# Nanobody substitutions against a Dysosmobacter DUF6514 family protein

The target, a DUF6514 family protein from Dysosmobacter, or possibly one domain of it: MEKSLAGIAWCKGNPVHYYLLTEELENELKLYGVSVSYLGETAQTRGLTLSYQGAMRLLDLLRRGTVTPVTACDVVMDWLLDQD

The starting nanobody, numbered sequentially along its chain: QVQLQESGGGLVQAGGSLRLSCAASGRTDIINLMGWFRQAPGKEREFVATIEVYGGSTYYTDSVKGRFTISRDNAKNTVYLQMNSLKPDDTAVYYCAALGIDRSSRYYNGDYWYWGQGTQVTVSS

This is the structural model for those sequences.
């Protein structure tokens, strides 16, 4: 699994890091997830989507909202439910 | 925990069609992705098709594009694989798979994927 920095936001003078998680399925298919880190805490969700563009839009939503680990999983779930 | 039950496998002549079904039960509210993998004798298991539960996007391995169609019945938590224009090379055990979202897990732990027991598809020439 690869972890690549996709964005930074600032919360109370400290950085919040937003990472794209990538893992390969059958060497052809990439499975994307997200990770949010702030002040030594991390929340992540693996295997969210096969769409790179979808994952990057979610990461931008998290960054623009300055989403921190405490609420990250709830925001991700809301995003998934809105895909219907 | 999630349980998966496949059905619909069998013996078919080349050029024929089969429809596989996979019903999910248990903690189906956590399922984000469902799909099919296959394993032929002496070969590694390979990806065939997946569908995202949310949004319905579908993905296929190159060798089945245009011949196989994955679909999902949201009301029944069931996915289907319609297999048309079958070839002897499609002979394999087909496994249903589901990927769950576990909010208590920070990264993949082998229990993230749920697997059925498999259904045999045999395509005779």
């Amino acid at each position: 699994m690869e972890k690549s920095l996709a964005g930074i936001a600032w919360c109370k003078g400290n950085p919040v890091h937003y990472y794209l998680l990538t893992e390969e399925l059958e060497n052809e298919l990439k499975l994307y997830g997200v990770s949010v880190s702030y002040l030594g805490e991390t929340a992540q969700t693996r295997g969210l989507t096969l769409s790179y563009q979808g994952a990057m839009r979610l990461l931008d939503l998290l960054r623009r909202g300055t989403v921190t680990p405490v609420t990250a999983c709830d925001v991700v779930m809301d995003w998934l439910l809105d895909q219907d | 925990q999630v349980q998966l039950q496949e059905s619909g496998g069998g013996l078919v002549q080349a050029g024929g069609s089969l429809r596989l079904s996979c019903a999910a039960s248990g903690r189906t509210d956590i399922i984000n992705l469902m799909g099919w993998f296959r394993q032929a004798p002496g070969k590694e298991r390979e990806f065939v098709a997946t569908i995202e539960v949310y949004g319905g996007s579908t993905y296929y391995t190159d060798s089945v594009k245009g011949r196989f169609t994955i679909s999902r019945d949201n009301a029944k938590n069931t996915v289907y694989l319609q297999m048309n224009s079958l070839k002897p090379d499609d002979t394999a055990v087909y496994y249903c798979a589901a990927l769950g979202i576990d909010r208590s897990s920070r990264y993949y732990n082998g229990d993230y994927w749920y697997w059925g027991q498999g259904t045999q598809v045999t395509v005779s020439s």

All structures and binding effects here are computed, so they are presumably reasonable guesses, but none has been measured.

## Variant 1

How does Y54I/Y59M/R103P/Y108E compare with the starting nanobody, the first template?

It comes out behind in the prediction, with no reliable placement on the target. In the template's CDR2, Y54 rests against target L80 and L81, and Y59 against target L50, while R103 and Y108 only graze the surface. Losing the broad CDR2 rings is a plausible cause, though no substitution is isolated.

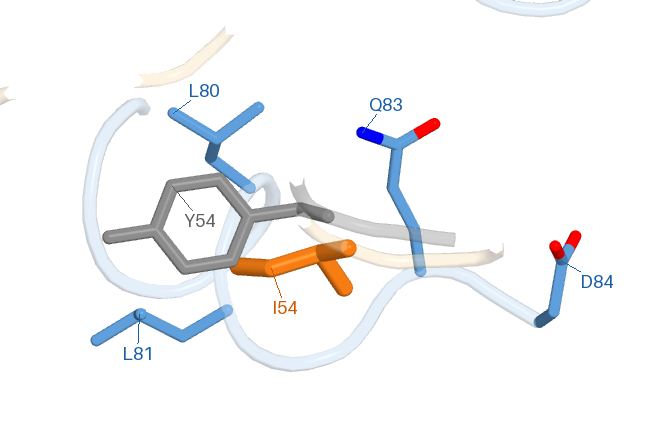
Y54I near target L80, L81, Q83 and D84, with the old side chain gray, the new one orange and target residues blue. Dashes in these pictures mark polar contacts in a single prediction; only those that persist from model to model count as bonds in the text.

## Variant 2

What does E52L/Y107R/D111S do?

The prediction is about level, so the template stays. In CDR2, leucine gives up E52's hydrogen bonds to target T49 and the L50 backbone, lying against L50 instead. Two previously idle CDR3 positions engage: R107 forms a salt bridge with target E41, and S111 hydrogen-bonds to the backbone of target R46 and G47. These gains may offset the loss.

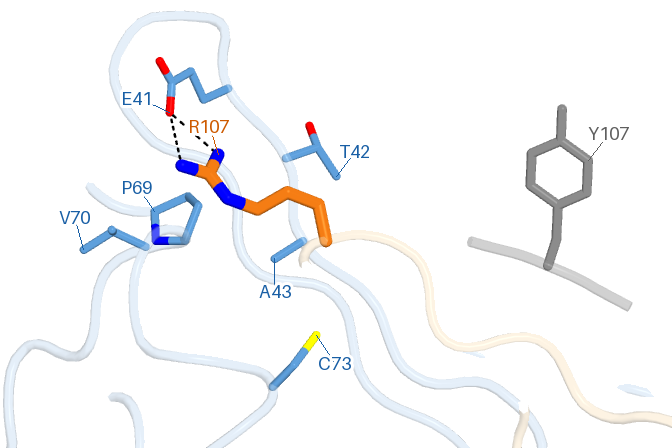
Y107R near target E41, A43 and P69, with the old binder laid onto the new pose.

## Variant 3

Where does N32V/Y59I/R106S/Y112Q land?

It lands far behind in the prediction and has no dependable pose. The template's N32, in CDR1, hydrogen-bonds to the backbone of target G47 and L48, which a valine side chain cannot do. The rings of Y59 on target L50 and Y112 on target R46 also go, so several losses may add up.

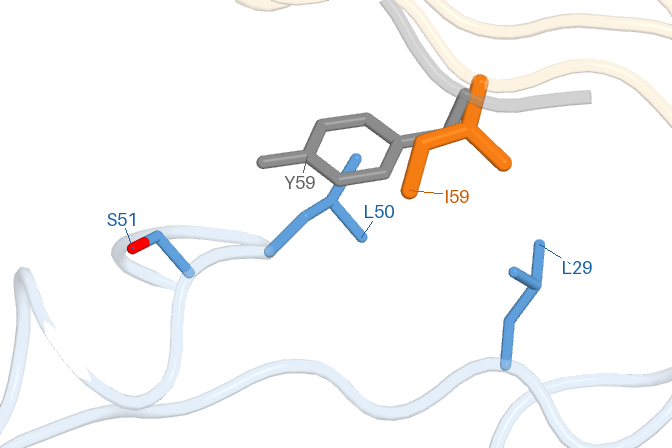
Y59I near target L29, L50 and S51.

## Variant 4

How does G55S/R103Y/Y107P/Y108R fare?

This variant comes out ahead in the prediction and becomes the template. In CDR3, R103 only brushed target C73, whereas Y103 lies against both C73 and M77, a sulfur-containing patch that should suit an aromatic ring. P107 adds contact with target Q44, and R108 remains peripheral. S55 trades glycine's backbone hydrogen bond to target D84 for contact with Q83. Any of these may contribute.

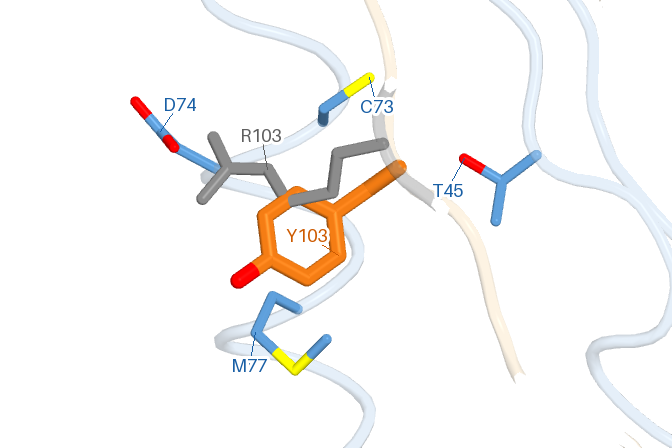
R103Y near target T45, C73, D74 and M77.

## Variant 5

What follows from E52D/Y103K/S105H/Y112F?

The variant falls far behind in the prediction, and its position is uncertain. Aspartate may be too short to reproduce E52's hydrogen bonds to target T49 and L50. Lysine replaces the ring on target C73 and M77 with a charged chain, and phenylalanine lacks the hydroxyl Y112 can offer target E23. The individual costs are unknown.

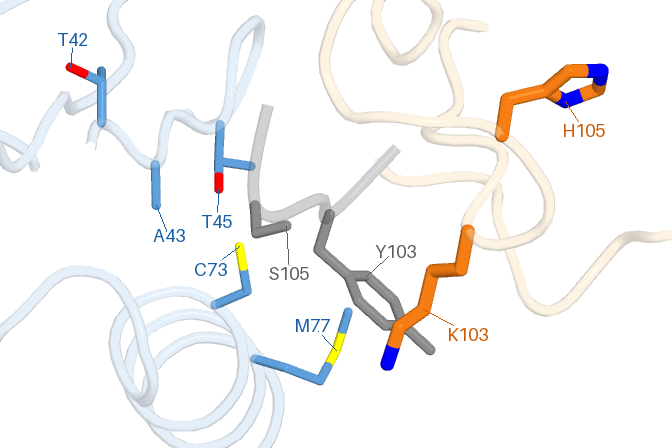
Y103K and S105H near target T45, C73 and M77, with the variant laid onto the earlier pose.

## Variant 6

What happens with W113D alone?

It comes out ahead in the prediction and is carried forward. W113, late in CDR3, leaned on target L25, while aspartate makes no lasting contact. The pose shifts: binder L99 leaves target G47 and takes up L25, D102 meets target R46, and the F47 backbone hydrogen-bonds to target N27. Removing the bulky indole may let the nanobody seat better, even at the price of a hydrophobic contact.

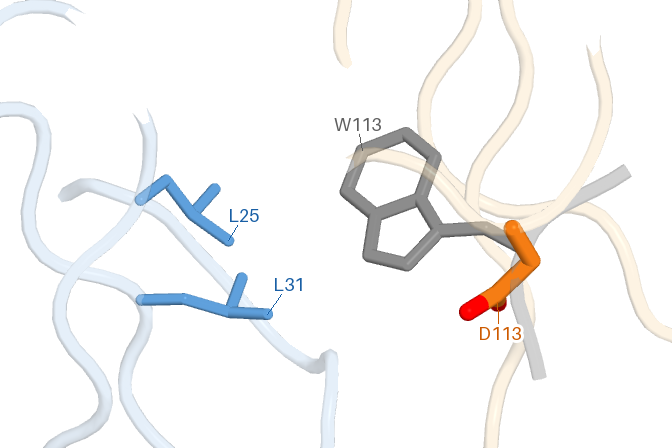
W113D near target L25 and L31.

## Variant 7

How does Y54D/Y59R/Y112E compare?

The prediction puts it far behind, without a credible docked arrangement. Charges replace Y54 on target L80 and L81, Y59 on target L50, and Y112, which now only skims target L25 and L29. Leucines offer nothing to repay the cost of stripping water from a charge, a likely source of the setback.

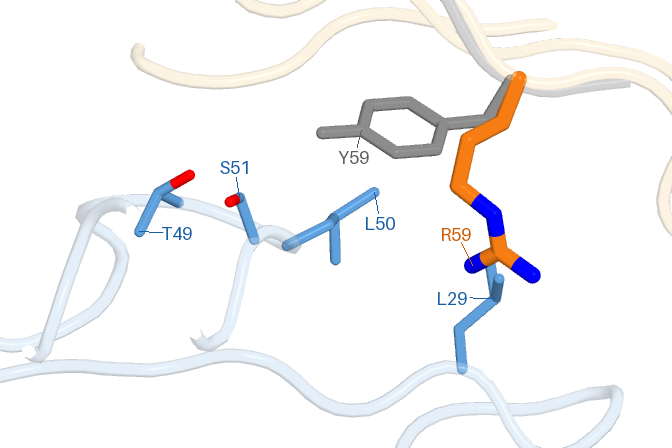
Y59R near target L29, T49, L50 and S51, with the variant laid onto the earlier pose.

## Variant 8

What is the effect of Y54L/S55N/G100Q/R108L?

It comes out far behind in the prediction. L54 keeps target L80 but loses L81. R108 had formed a salt bridge with target E23, and leucine touches that residue without complementing its charge. N55 retains contact with target Q83, and Q100 remains marginal. Reduced coverage of the target's helix and the missing ion pair are the likelier costs.

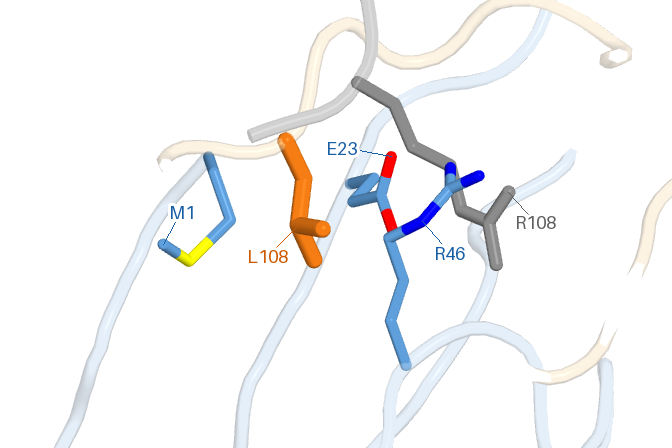
R108L near target M1, E23 and R46, with the old binder laid onto the new pose.

## Variant 9

How does E52L fare by itself?

It ends up far behind in the prediction, with no trustworthy pose. A leucine side chain cannot make E52's hydrogen bonds to target T49 and the L50 backbone, and here the cost belongs to this substitution alone. Its tolerance in variant 2 presumably depended on the accompanying CDR3 substitutions or the earlier template.

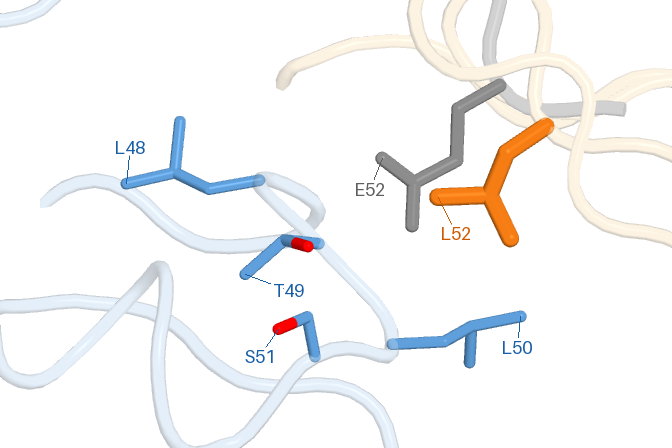
E52L near target L48, T49, L50 and S51.

## Variant 10

Where does Y54K/P107E/G110D/Y112S leave the design?

It is left far behind in the prediction, and the complex is poorly defined. Lysine brings a charge to Y54's place on target L80 and L81. G110 shares a backbone hydrogen bond with target E26, so aspartate there could restrict the loop or repel that glutamate. The replaced P107 and Y112 made only light contacts.

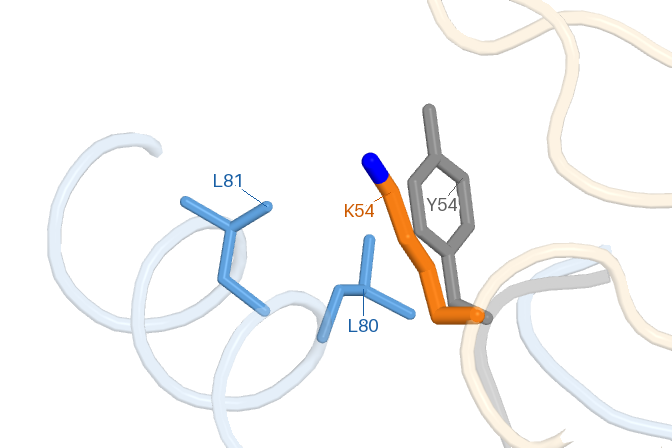
Y54K near target L80 and L81.

## Variant 11

What comes of N32I/L33F/S55R/Y59A?

This variant comes out far behind in the prediction. I32 keeps contact with target L80 but loses the hydrogen bonds to the G47 and L48 backbone. A59 hardly reaches target L50, and R55 lies on target W79 instead of Q83. Where L33 met target L50, F33 also reaches L31, L48 and T49. That wider contact does not rescue the variant, and binder L99 loses target L25 and L31, perhaps through crowding.

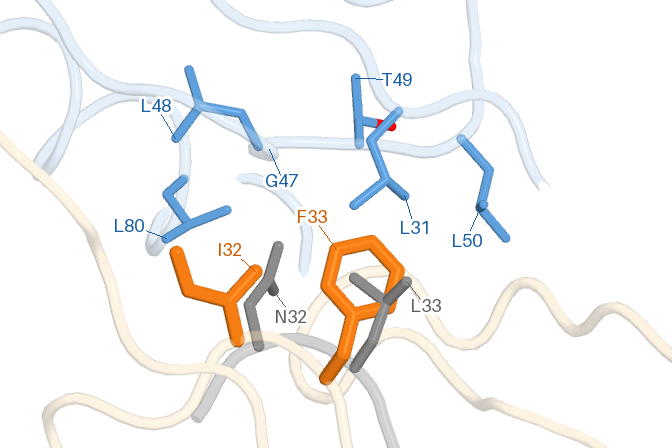
L33F and N32I near target L31, G47, L48, T49, L50 and L80.

## Variant 12

How does I30S/G100A/I101L perform?

It moves ahead in the prediction and becomes the template. The substituted positions keep their roles: S30 stays clear of the target, A100 grazes target R46 and G47, and L101 sits against target L48 and L80. Elsewhere, binder T50 regains target L50, L99 regains target G47, and the R45 backbone hydrogen-bonds to target N27. A subtly better CDR3 fit is possible, but the contacts single out no substitution.

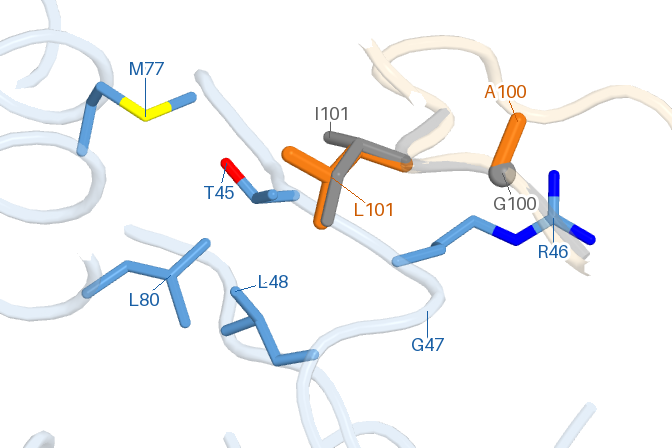
I101L and G100A near target R46, G47, L48 and L80.

## Variant 13

What does D29F/V53R/S57D/D111E bring?

The variant comes out ahead in the prediction and is adopted as the template. Binder positions 29, 53 and 57 have no stable target contact before or after, and E111, like D111, sits near the similarly charged target E26. Y54 gains a backbone hydrogen bond with target D84, while F47 loses its bond to target N27. These contacts do not readily explain the gain.

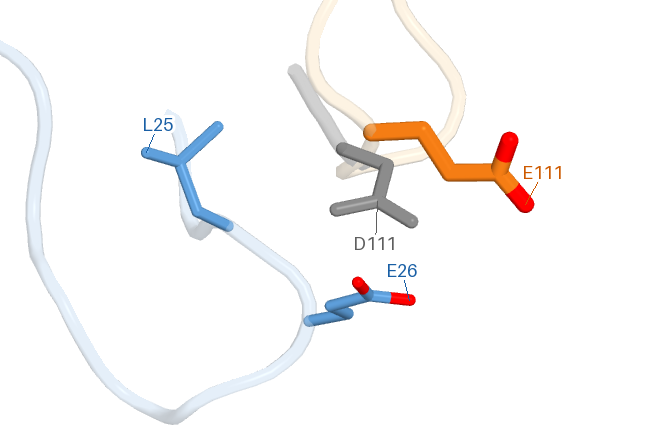
D111E near target L25 and E26.

## Variant 14

How does L33D/D102F/S104G/G110S turn out?

It drops far behind in the prediction and finds no convincing pose. Aspartate puts a charge where L33 met target L50, and phenylalanine cannot keep D102's salt bridge to target R46. S104 bonded through its backbone to target Q44 and R46, as G110 did to target E26. Changing glycine content could disturb those bonds by altering the loop's flexibility.

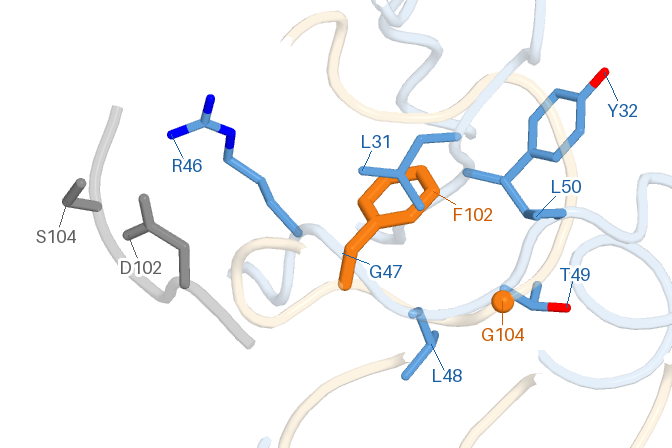
D102F and S104G with target L31, Y32 and R46 through L50, the variant laid onto the earlier pose.

## Variant 15

What results from L33V/L99Y/D102G/Y103F?

The result is far behind in the prediction. V33 touches target L31 instead of L50, while Y99 keeps target L31 but trades L25 and G47 for R46. G102 loses the salt bridge and backbone bond to target R46, and F103 loses its hold on target T45 and C73. Binder D113 picks up target R46, but this apparently cannot compensate for the rearranged CDR3.

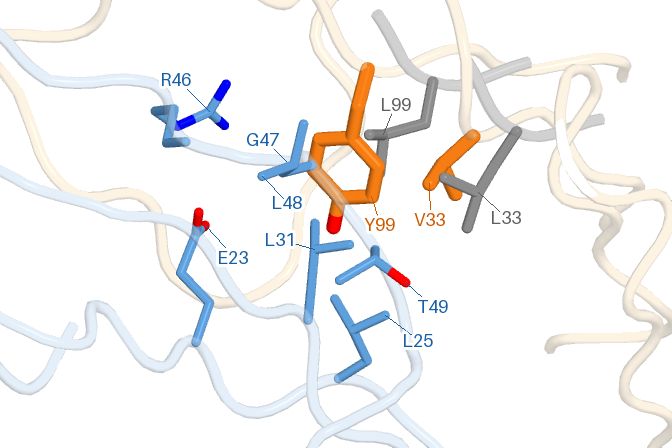
L99Y and L33V near target L25, L31, R46 and G47.

## Variant 16

How does N32T/Y54Q/S105G/G110D compare?

It comes out far behind in the prediction. T32 bonds to the backbone of target G47 but no longer L48, and Q54 keeps target L80 while losing L81 and D84. G105 loses the hydrogen bond to target Q44. D110 gives up the backbone bond to target E26 and approaches the negative target E23. The setback may reflect these losses together.

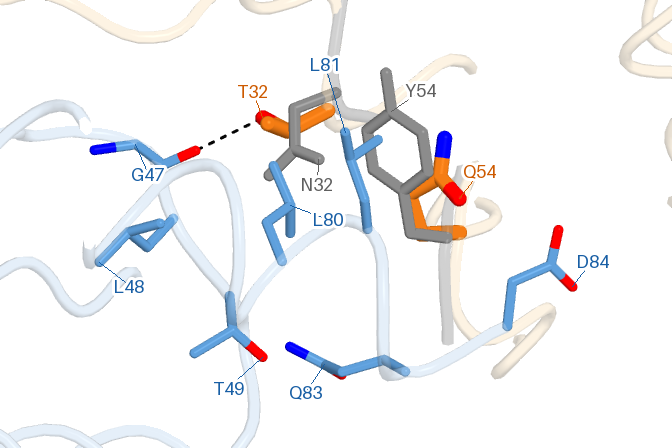
Y54Q and N32T near target G47, L48, L80, L81 and D84.

## What the predictions favor

Variant 13 is the best design, with a confidently modelled interface, and it comes out far ahead of the start in the prediction. It carries the substitutions of variants 4, 6, 12 and 13.

Its sequence is: QVQLQESGGGLVQAGGSLRLSCAASGRTFSINLMGWFRQAPGKEREFVATIERYSGDTYYTDSVKGRFTISRDNAKNTVYLQMNSLKPDDTAVYYCAALALDYSSRPRNGEYDYWGQGTQVTVSS

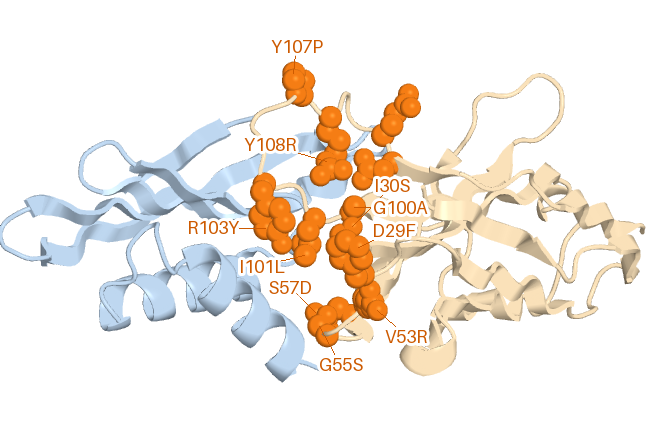
The final complex, with the target pale blue, the binder pale orange and side chains that differ from the start as orange spheres.

The predictions favor polar anchors along the target's R46 to L50 loop. Binder E52 bonds to target T49 and L50 and has the most direct support. N32 bonds to the backbone of target G47 and L48, and D102 pairs with target R46. Binder R108 and framework R45 and R72 meet target E23, E26 and D84, respectively, while G110 bonds through its backbone to target E26.

Around these anchors, the predictions favor tyrosines and leucines on nonpolar surfaces: Y54 on target L80 and L81, L33 and Y59 on target L50, L99 on target L25 and L31, L101 on target L48 and L80, Y103 on target T45 and C73, and Y112 on target L25. At binder position 113, aspartate is preferred to tryptophan.

The predictions discourage charges on the leucine patches, removal of the polar anchors, and replacement of Y54, Y59 or G110. Except for E52L and W113D, substitutions come only in groups, so most of these preferences remain inferences.